User: The target is an HMA domain-containing protein from an Elusimicrobiota bacterium, possibly just one domain of it.

Target sequence: MRKSVLWGMLLLGGLAVAAPVKKAAPLAPGGYGATLPAFVCGGCAEWVQGHLAKDKRLTGVAVDPASRALTFRVKPGAPVTAAELQKALDAAATQMGMGADYTMTELKARGR

Starting design, an 85-residue minibinder: SYFRRFQGEGYEEKIEEFVKYASVDDILRLVRELRKIVKRNKKARQILFMLFDDIYEYRQRYPNSERSRKLRRISKLIMEIFDEL

Predicted complex (target, then binder):
Amino acid sequence: MRKSVLWGMLLLGGLAVAAPVKKAAPLAPGGYGATLPAFVCGGCAEWVQGHLAKDKRLTGVAVDPASRALTFRVKPGAPVTAAELQKALDAAATQMGMGADYTMTELKARGR
Amino acid sequence: SYFRRFQGEGYEEKIEEFVKYASVDDILRLVRELRKIVKRNKKARQILFMLFDDIYEYRQRYPNSERSRKLRRISKLIMEIFDEL
């Protein structure tokens, strides 16, 4: 139940249905949501949020630990790709250590 | 040292109680002790992480308290330490 269980195995066997990214198309400006399915630590929300907020191409970065949702907006004229975002999240996980895994899934544009 | 207090069994519960009841100065001293060794000591990193998470939970439970305002500064210091790793 407690924190020690949450440290253990974070990989739930993410199925490899990953579509390979053949093109790194920039994300259109606007709002986005994604899920961080292995995110298990409430305090880590502040860490991930602060880490991504360093990217000036993004605004409104928020992580909700209860729903495991990452939301943000991409600024007009500031191209960023999903792969770059994942790379930043992976760097945050490496710096945190302790088996942290901030893989995104279900990255989708959210109206407006 | 505070680090030694959290080496044995039940350390998770001891950390939680430390965040709830210890003075903010004592919590800061623990963070400073951990900073010195966290790059080369897995237990120190584990304790620092748990301390960070327990501080966050306290601040969410008591968002308007003076203790939470002080603890927010410690949360920021811990994130600076994570940035160094």

How does the binder sit on the target?

Advisor: Every structure and outcome here is computed, and none is measured. The binder uses helices 4 and 5. On helix 4, Q46 and F49 meet the target's M98, with F49 also reaching C41 and M96. The binder's F52, D53 and Y56 gather around the target's G43, its R59 pairs with the target's E46, and its R45 hydrogen-bonds to the target's Q95 backbone. On helix 5, M79, F82 and D83 surround the target's W47.

Each step mutates the parent, meaning the best design so far.

User: The first step is D83E with L85Q. D83 touches the target's W47, forms a salt bridge with K54 and makes a backbone hydrogen bond to Q95, while L85, at the binder's tail, grazes Q95. Is this predicted to improve on the parent?

Advisor: Yes, it is an improvement and becomes the parent. E83 keeps the aspartate's contacts and adds a hydrogen bond to the target's H51, while Q85 settles against Q95. The extra reach of glutamate may help, though the two mutations share the credit.

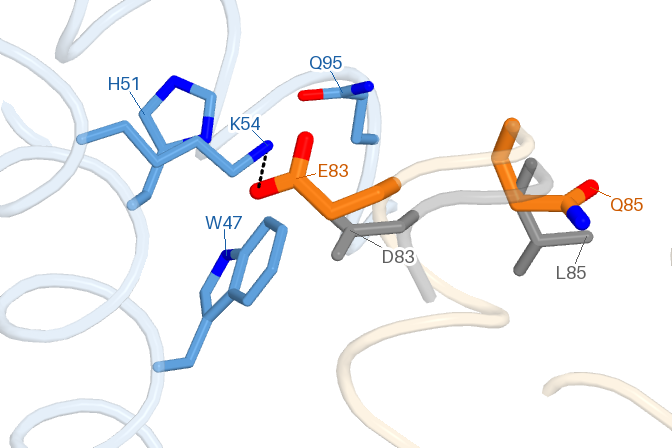
D83E and L85Q beside the target's W47, H51, K54 and Q95, with old side chains gray, new ones orange and target residues blue. Only one of the repeated predictions is pictured each time, with dashes for its possible hydrogen bonds; the text counts only contacts that most of the models share.

User: Next is E83Y, replacing the glutamate that engages the target's W47, H51, K54 and Q95. Is it predicted to bind more strongly?

Advisor: No, it is predicted to bind far more weakly. Y83 touches the same residues but loses the salt bridge and the H51 hydrogen bond. The binder's Q85 also leaves Q95, although D53 gains a hydrogen bond to the target's G42 backbone. A ring apparently cannot substitute for the negative charge.

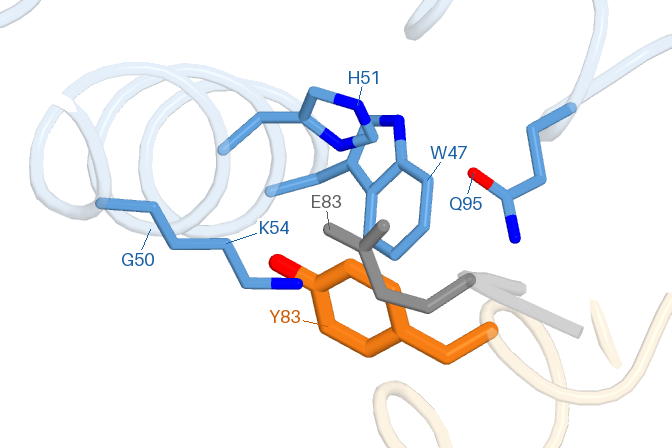
E83Y with the target's W47, G50, H51, K54 and Q95.

User: The binder's Q85 rests against the target's Q95. Could Q85Y give a tighter hold?

Advisor: No, the modelled hold is looser. Y85 only brushes Q95 and M96, and hydrogen bonds vanish from the binder's R45 to Q95 and from its E83 to H51. The bulky ring may unsettle this edge of the interface.

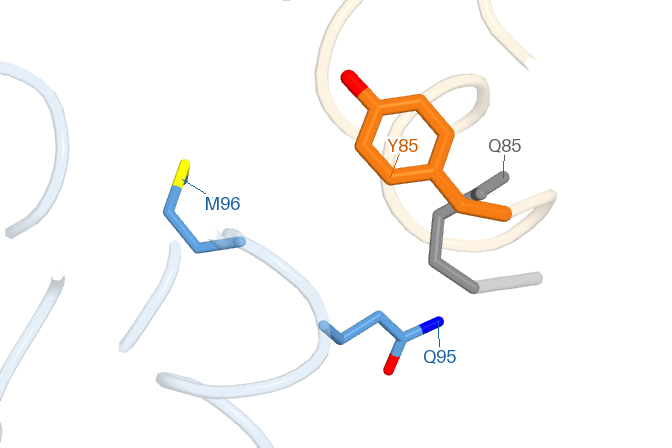
Q85Y with the target's Q95 and M96.

User: On helix 4, Y56 covers the target's G42, G43 and E46, and R59 pairs with E46. Do Y56S and R59Q together improve the prediction?

Advisor: No, they are a large step backward. The binder has no reliably predicted placement, so there are no new contacts to describe. Losing a broad ring and a salt bridge together probably costs too much, but their shares cannot be separated.

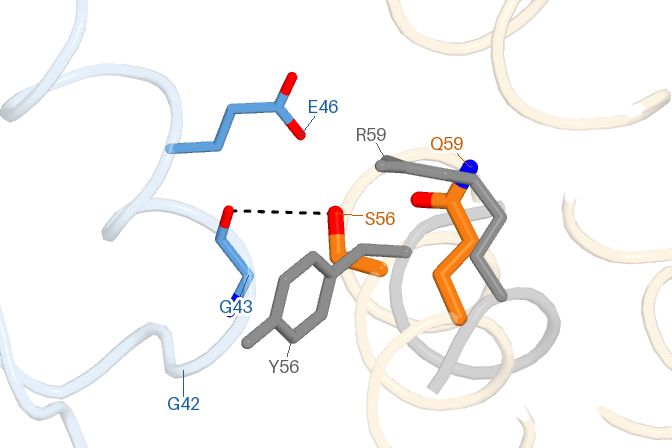
Y56S and R59Q with the target's G42, G43 and E46.

User: What about Y56E alone, replacing that same ring over G42, G43 and E46? Is stronger binding expected?

Advisor: No, much weaker binding is expected. E56 still touches G43 but puts a negative charge near the target's E46. The binder's Q60 gains a hydrogen bond to the G42 backbone, while E83 loses its bond to H51 and Q85 leaves Q95. Repulsion likely compounds the loss of the ring, since glycines expose backbone that a flat side chain can cover.

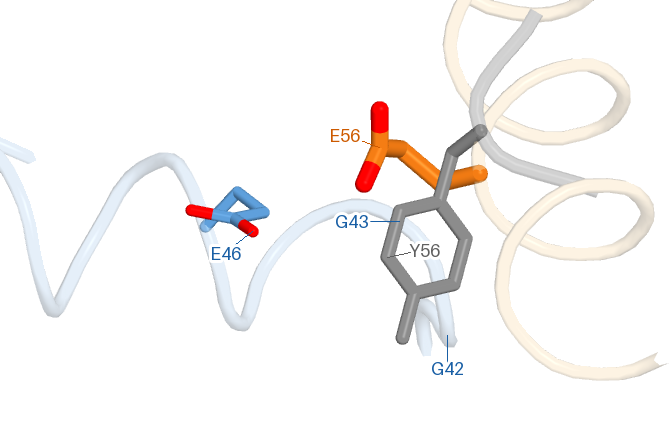
Y56E with the target's G42, G43 and E46.

User: S75, on helix 5, just skims the target's E46. Could S75N tighten the hold?

Advisor: No, the predicted hold stays similar, and the parent is kept. N75 is just as marginal a neighbor of E46, so swapping these small polar residues seems to matter little.

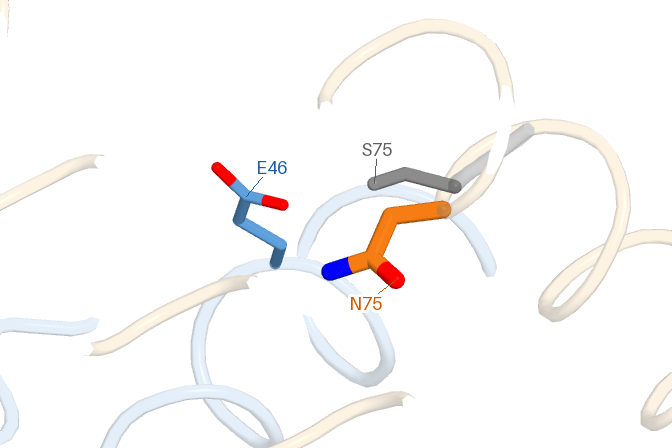
S75N with the target's E46.

User: Now Y56H comes with F82A. Y56 lies over the target's G42, G43 and E46, and F82 against W47 and M96. Is the pair a predicted improvement?

Advisor: No, it is a major setback. H56 hydrogen-bonds to E46 and the G42 backbone, but A82 touches only W47, and the binder shifts. Its F49 trades C44 for W47, F52 trades G43 for E46, M79 reaches G50, and R45 loses Q95. New hydrogen bonds apparently do not make up for lost aromatic bulk, though neither mutation is isolated.

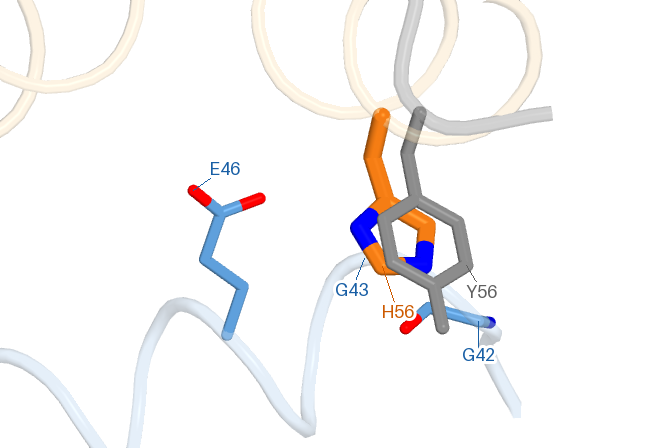
Y56H with the target's G42, G43 and E46.

User: Next come Q46M and D53Q on helix 4. Q46 touches the target's M98, and D53 hydrogen-bonds to the G43 backbone. Is this variant predicted to bind more strongly?

Advisor: Yes, it is, and both mutations carry forward. M46 lies against M98, while Q53 keeps the G43 bond and also contacts C41. Methionine plausibly suits a greasy neighbor, and a longer, neutral glutamine may fit better beside the cysteine. Either or both could be responsible.

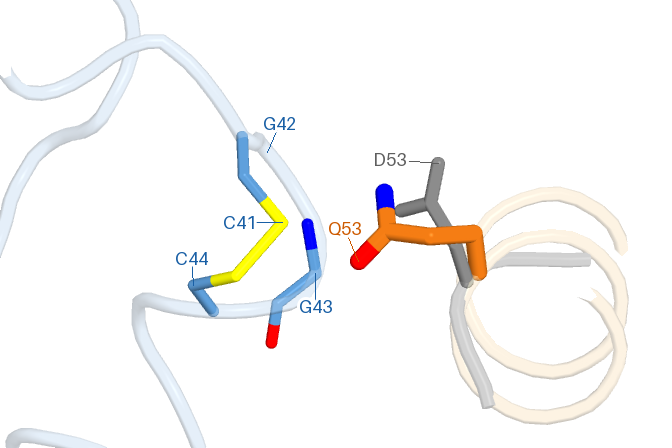
D53Q with the target's C41, G42, G43 and C44.

User: F49 nestles among the target's C41, M96 and M98, and Q85 touches Q95. Could F49Y with Q85G give a tighter hold?

Advisor: No, a looser hold is predicted. Y49 keeps those neighbors, but G85 has no lasting contact, and the binder's E83 loses its hydrogen bond to H51. The cost could come from a hydroxyl in a nonpolar patch, a floppier tail, or both.

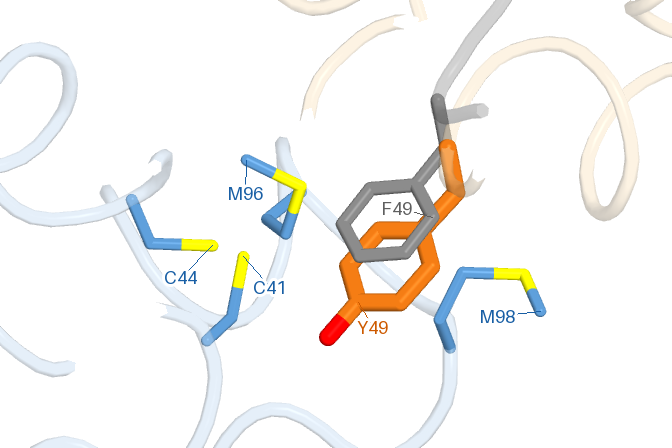
F49Y with the target's C41, C44, M96 and M98.

User: F82 sits against the target's W47 and M96. Does F82W improve on the parent in the predictions?

Advisor: Yes, it improves on it and becomes the new parent. W82 keeps both neighbors and adds a backbone hydrogen bond to Q95, although the binder's Y56 slips off E46. The larger ring system probably fills this hydrophobic space better.

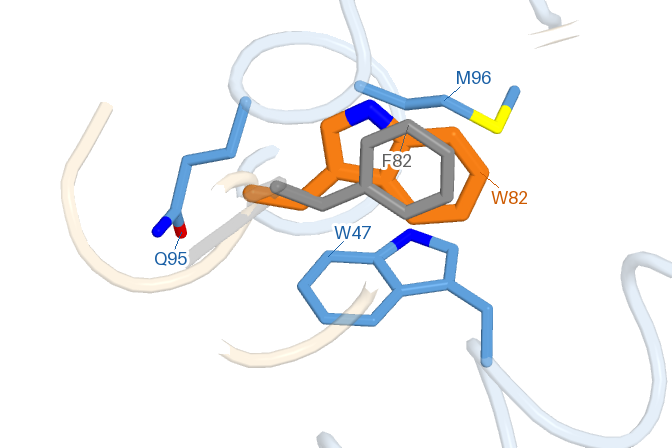
F82W with the target's W47, Q95 and M96.

User: Then Q53D with M79K. Q53 contacts the target's C41 and bonds to the G43 backbone, while M79, on helix 5, leans on E46 and W47. Is stronger binding predicted?

Advisor: No, predicted binding is weaker. D53 keeps the G43 bond but loses C41. K79 stays on W47 and forms a salt bridge with E46, while the binder's R45 gains a hydrogen bond to G97 and F52 reaches E46. These gains may not repay the lost C41 contact or the cost of a charge beside W47, but the cause is unresolved.

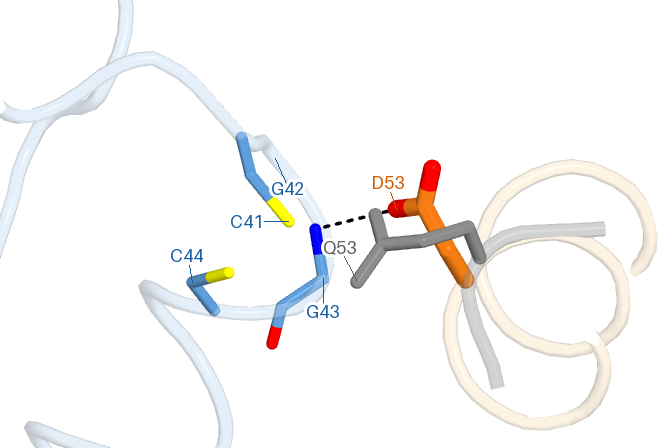
Q53D with the target's C41, G42, G43 and C44.

User: K70, on helix 5, has no persistent contact with the target. Could K70E tighten the hold?

Advisor: No, the computed hold is about the same, so the parent stays. E70 is also clear of the target, which probably explains why reversing the charge does so little.

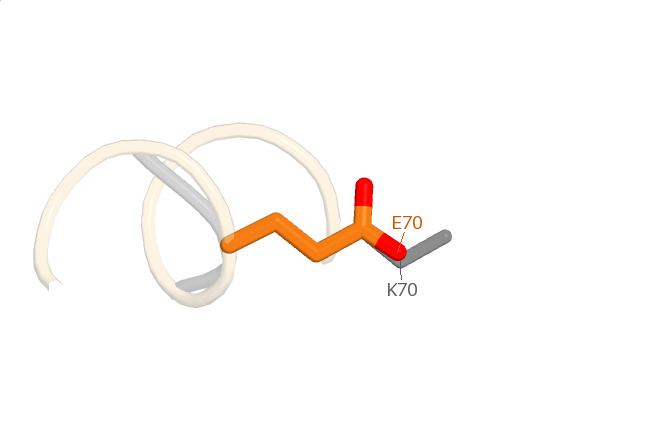
K70E, with no target residue near enough to draw.

User: The binder's F52 lies against the target's G43 and W47. Is F52E a predicted improvement?

Advisor: No, it is far worse, and no dependable binding arrangement emerges. A likely reason is that it removes an aromatic partner for W47 and puts an acid near the target's E46.

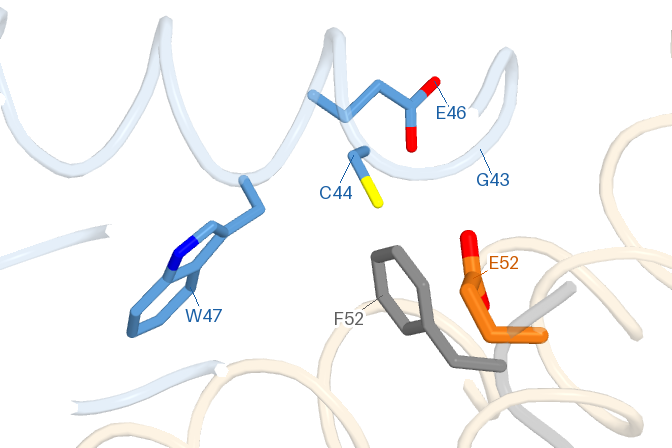
F52E with the target's G43, C44, E46 and W47.

User: Next are W82Y and E83D. W82 meets the target's W47, M96 and Q95, and E83 engages W47, H51, K54 and Q95. Is this expected to bind more strongly?

Advisor: No, it is expected to bind much more weakly. Y82 keeps the tryptophan's contacts and the binder's Y56 regains E46, but D83 loses H51 while retaining the K54 salt bridge. A shorter acid and a smaller, more polar ring may both contribute, though the contacts hardly explain so large a drop.

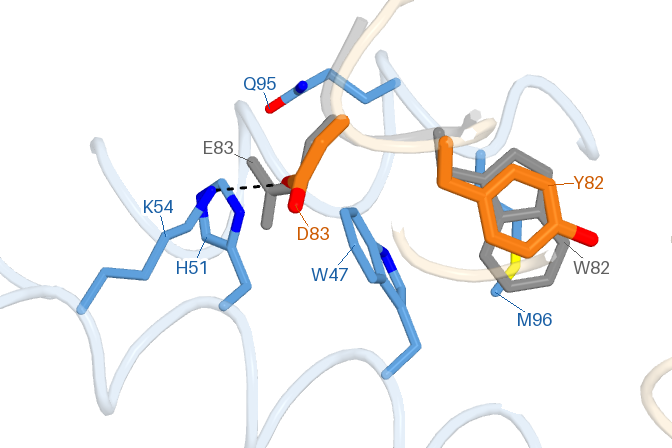
E83D and W82Y with the target's W47, H51, K54, Q95 and M96.

User: In the current parent, F49 touches the target's C41, C44, M96 and M98. Could F49I give a tighter hold?

Advisor: No, the predicted hold is far looser. I49 reaches the methionines but neither cysteine, and the binder's Q53 also loses C41. Being hydrophobic seems insufficient without the ring's length and flat shape.

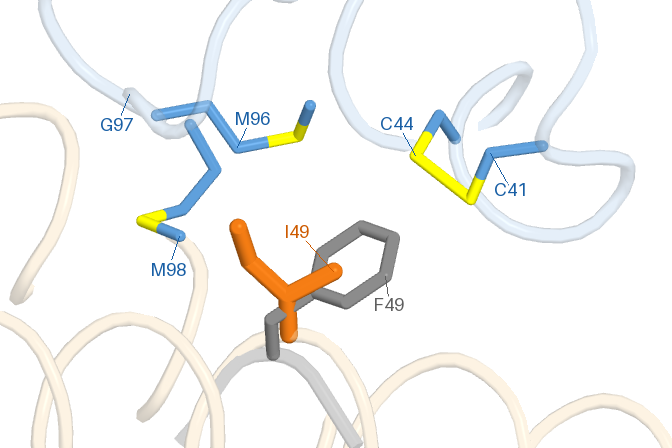
F49I with the target's C41, C44, M96, G97 and M98.

User: E83 pairs with the target's K54, hydrogen-bonds to H51 and also meets W47 and Q95. Is E83K predicted to improve on the parent?

Advisor: No, it is a large step backward. K83 keeps W47 and the backbone bond to Q95 but loses H51 and K54, and the binder's W82 loses its own bond to Q95. Together with E83Y, this suggests the position needs an acid, with lysine probably also repelled by K54.

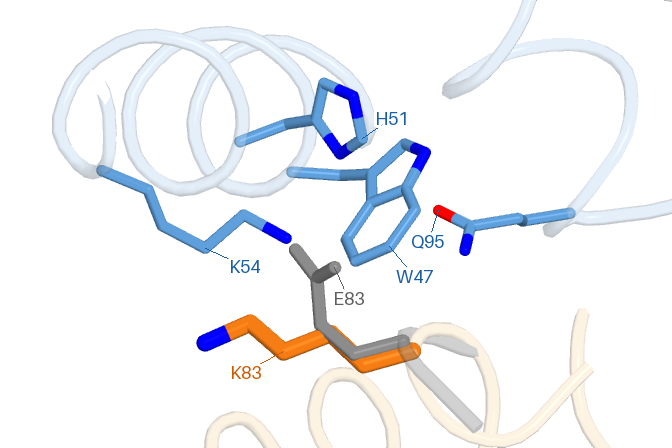
E83K with the target's W47, H51, K54 and Q95.

User: Which design comes out best overall?

Advisor: The one carrying Q46M, D53Q, F82W, D83E and L85Q. It is predicted to be far better than the start, and its interface is modelled with confidence.

Final design: SYFRRFQGEGYEEKIEEFVKYASVDDILRLVRELRKIVKRNKKARMILFMLFQDIYEYRQRYPNSERSRKLRRISKLIMEIWEEQ

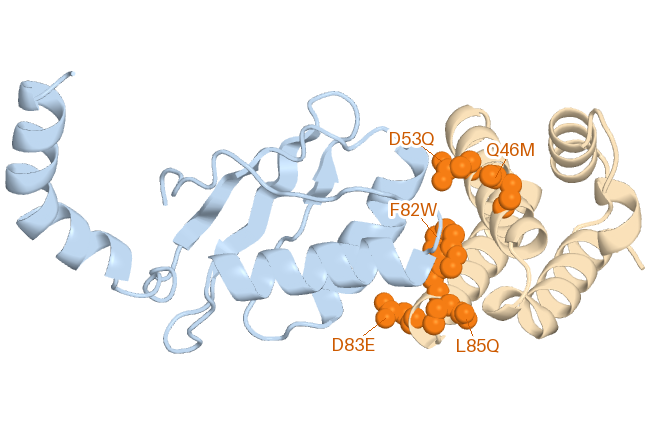
The final complex, with the target pale blue, the binder pale orange and side chains that differ from the start as orange spheres.

User: What does this target want from a binder?

Advisor: The predictions favor aromatic cover of its nonpolar surface, flanked by matching charges. Binder position 49 does best with phenylalanine against the target's cysteines and methionines, 52 with phenylalanine over G43 and W47, and 82 with tryptophan against W47 and M96. Tyrosine suits 56, over the glycines, and glutamate suits 83, where it reaches both H51 and K54.

The binder's M46, Q53, R59, M79 and Q85 are also worth keeping, though most of that evidence comes from paired mutations. The substitutions at 70 and 75 make little difference.

The predictions disfavor shrinking the aromatic residues, acids at 52 or 56 near the target's E46, tyrosine or lysine at 83, and a bulky ring at 85. An added hydrogen bond or salt bridge does not ensure a better prediction when nonpolar contact is lost alongside it.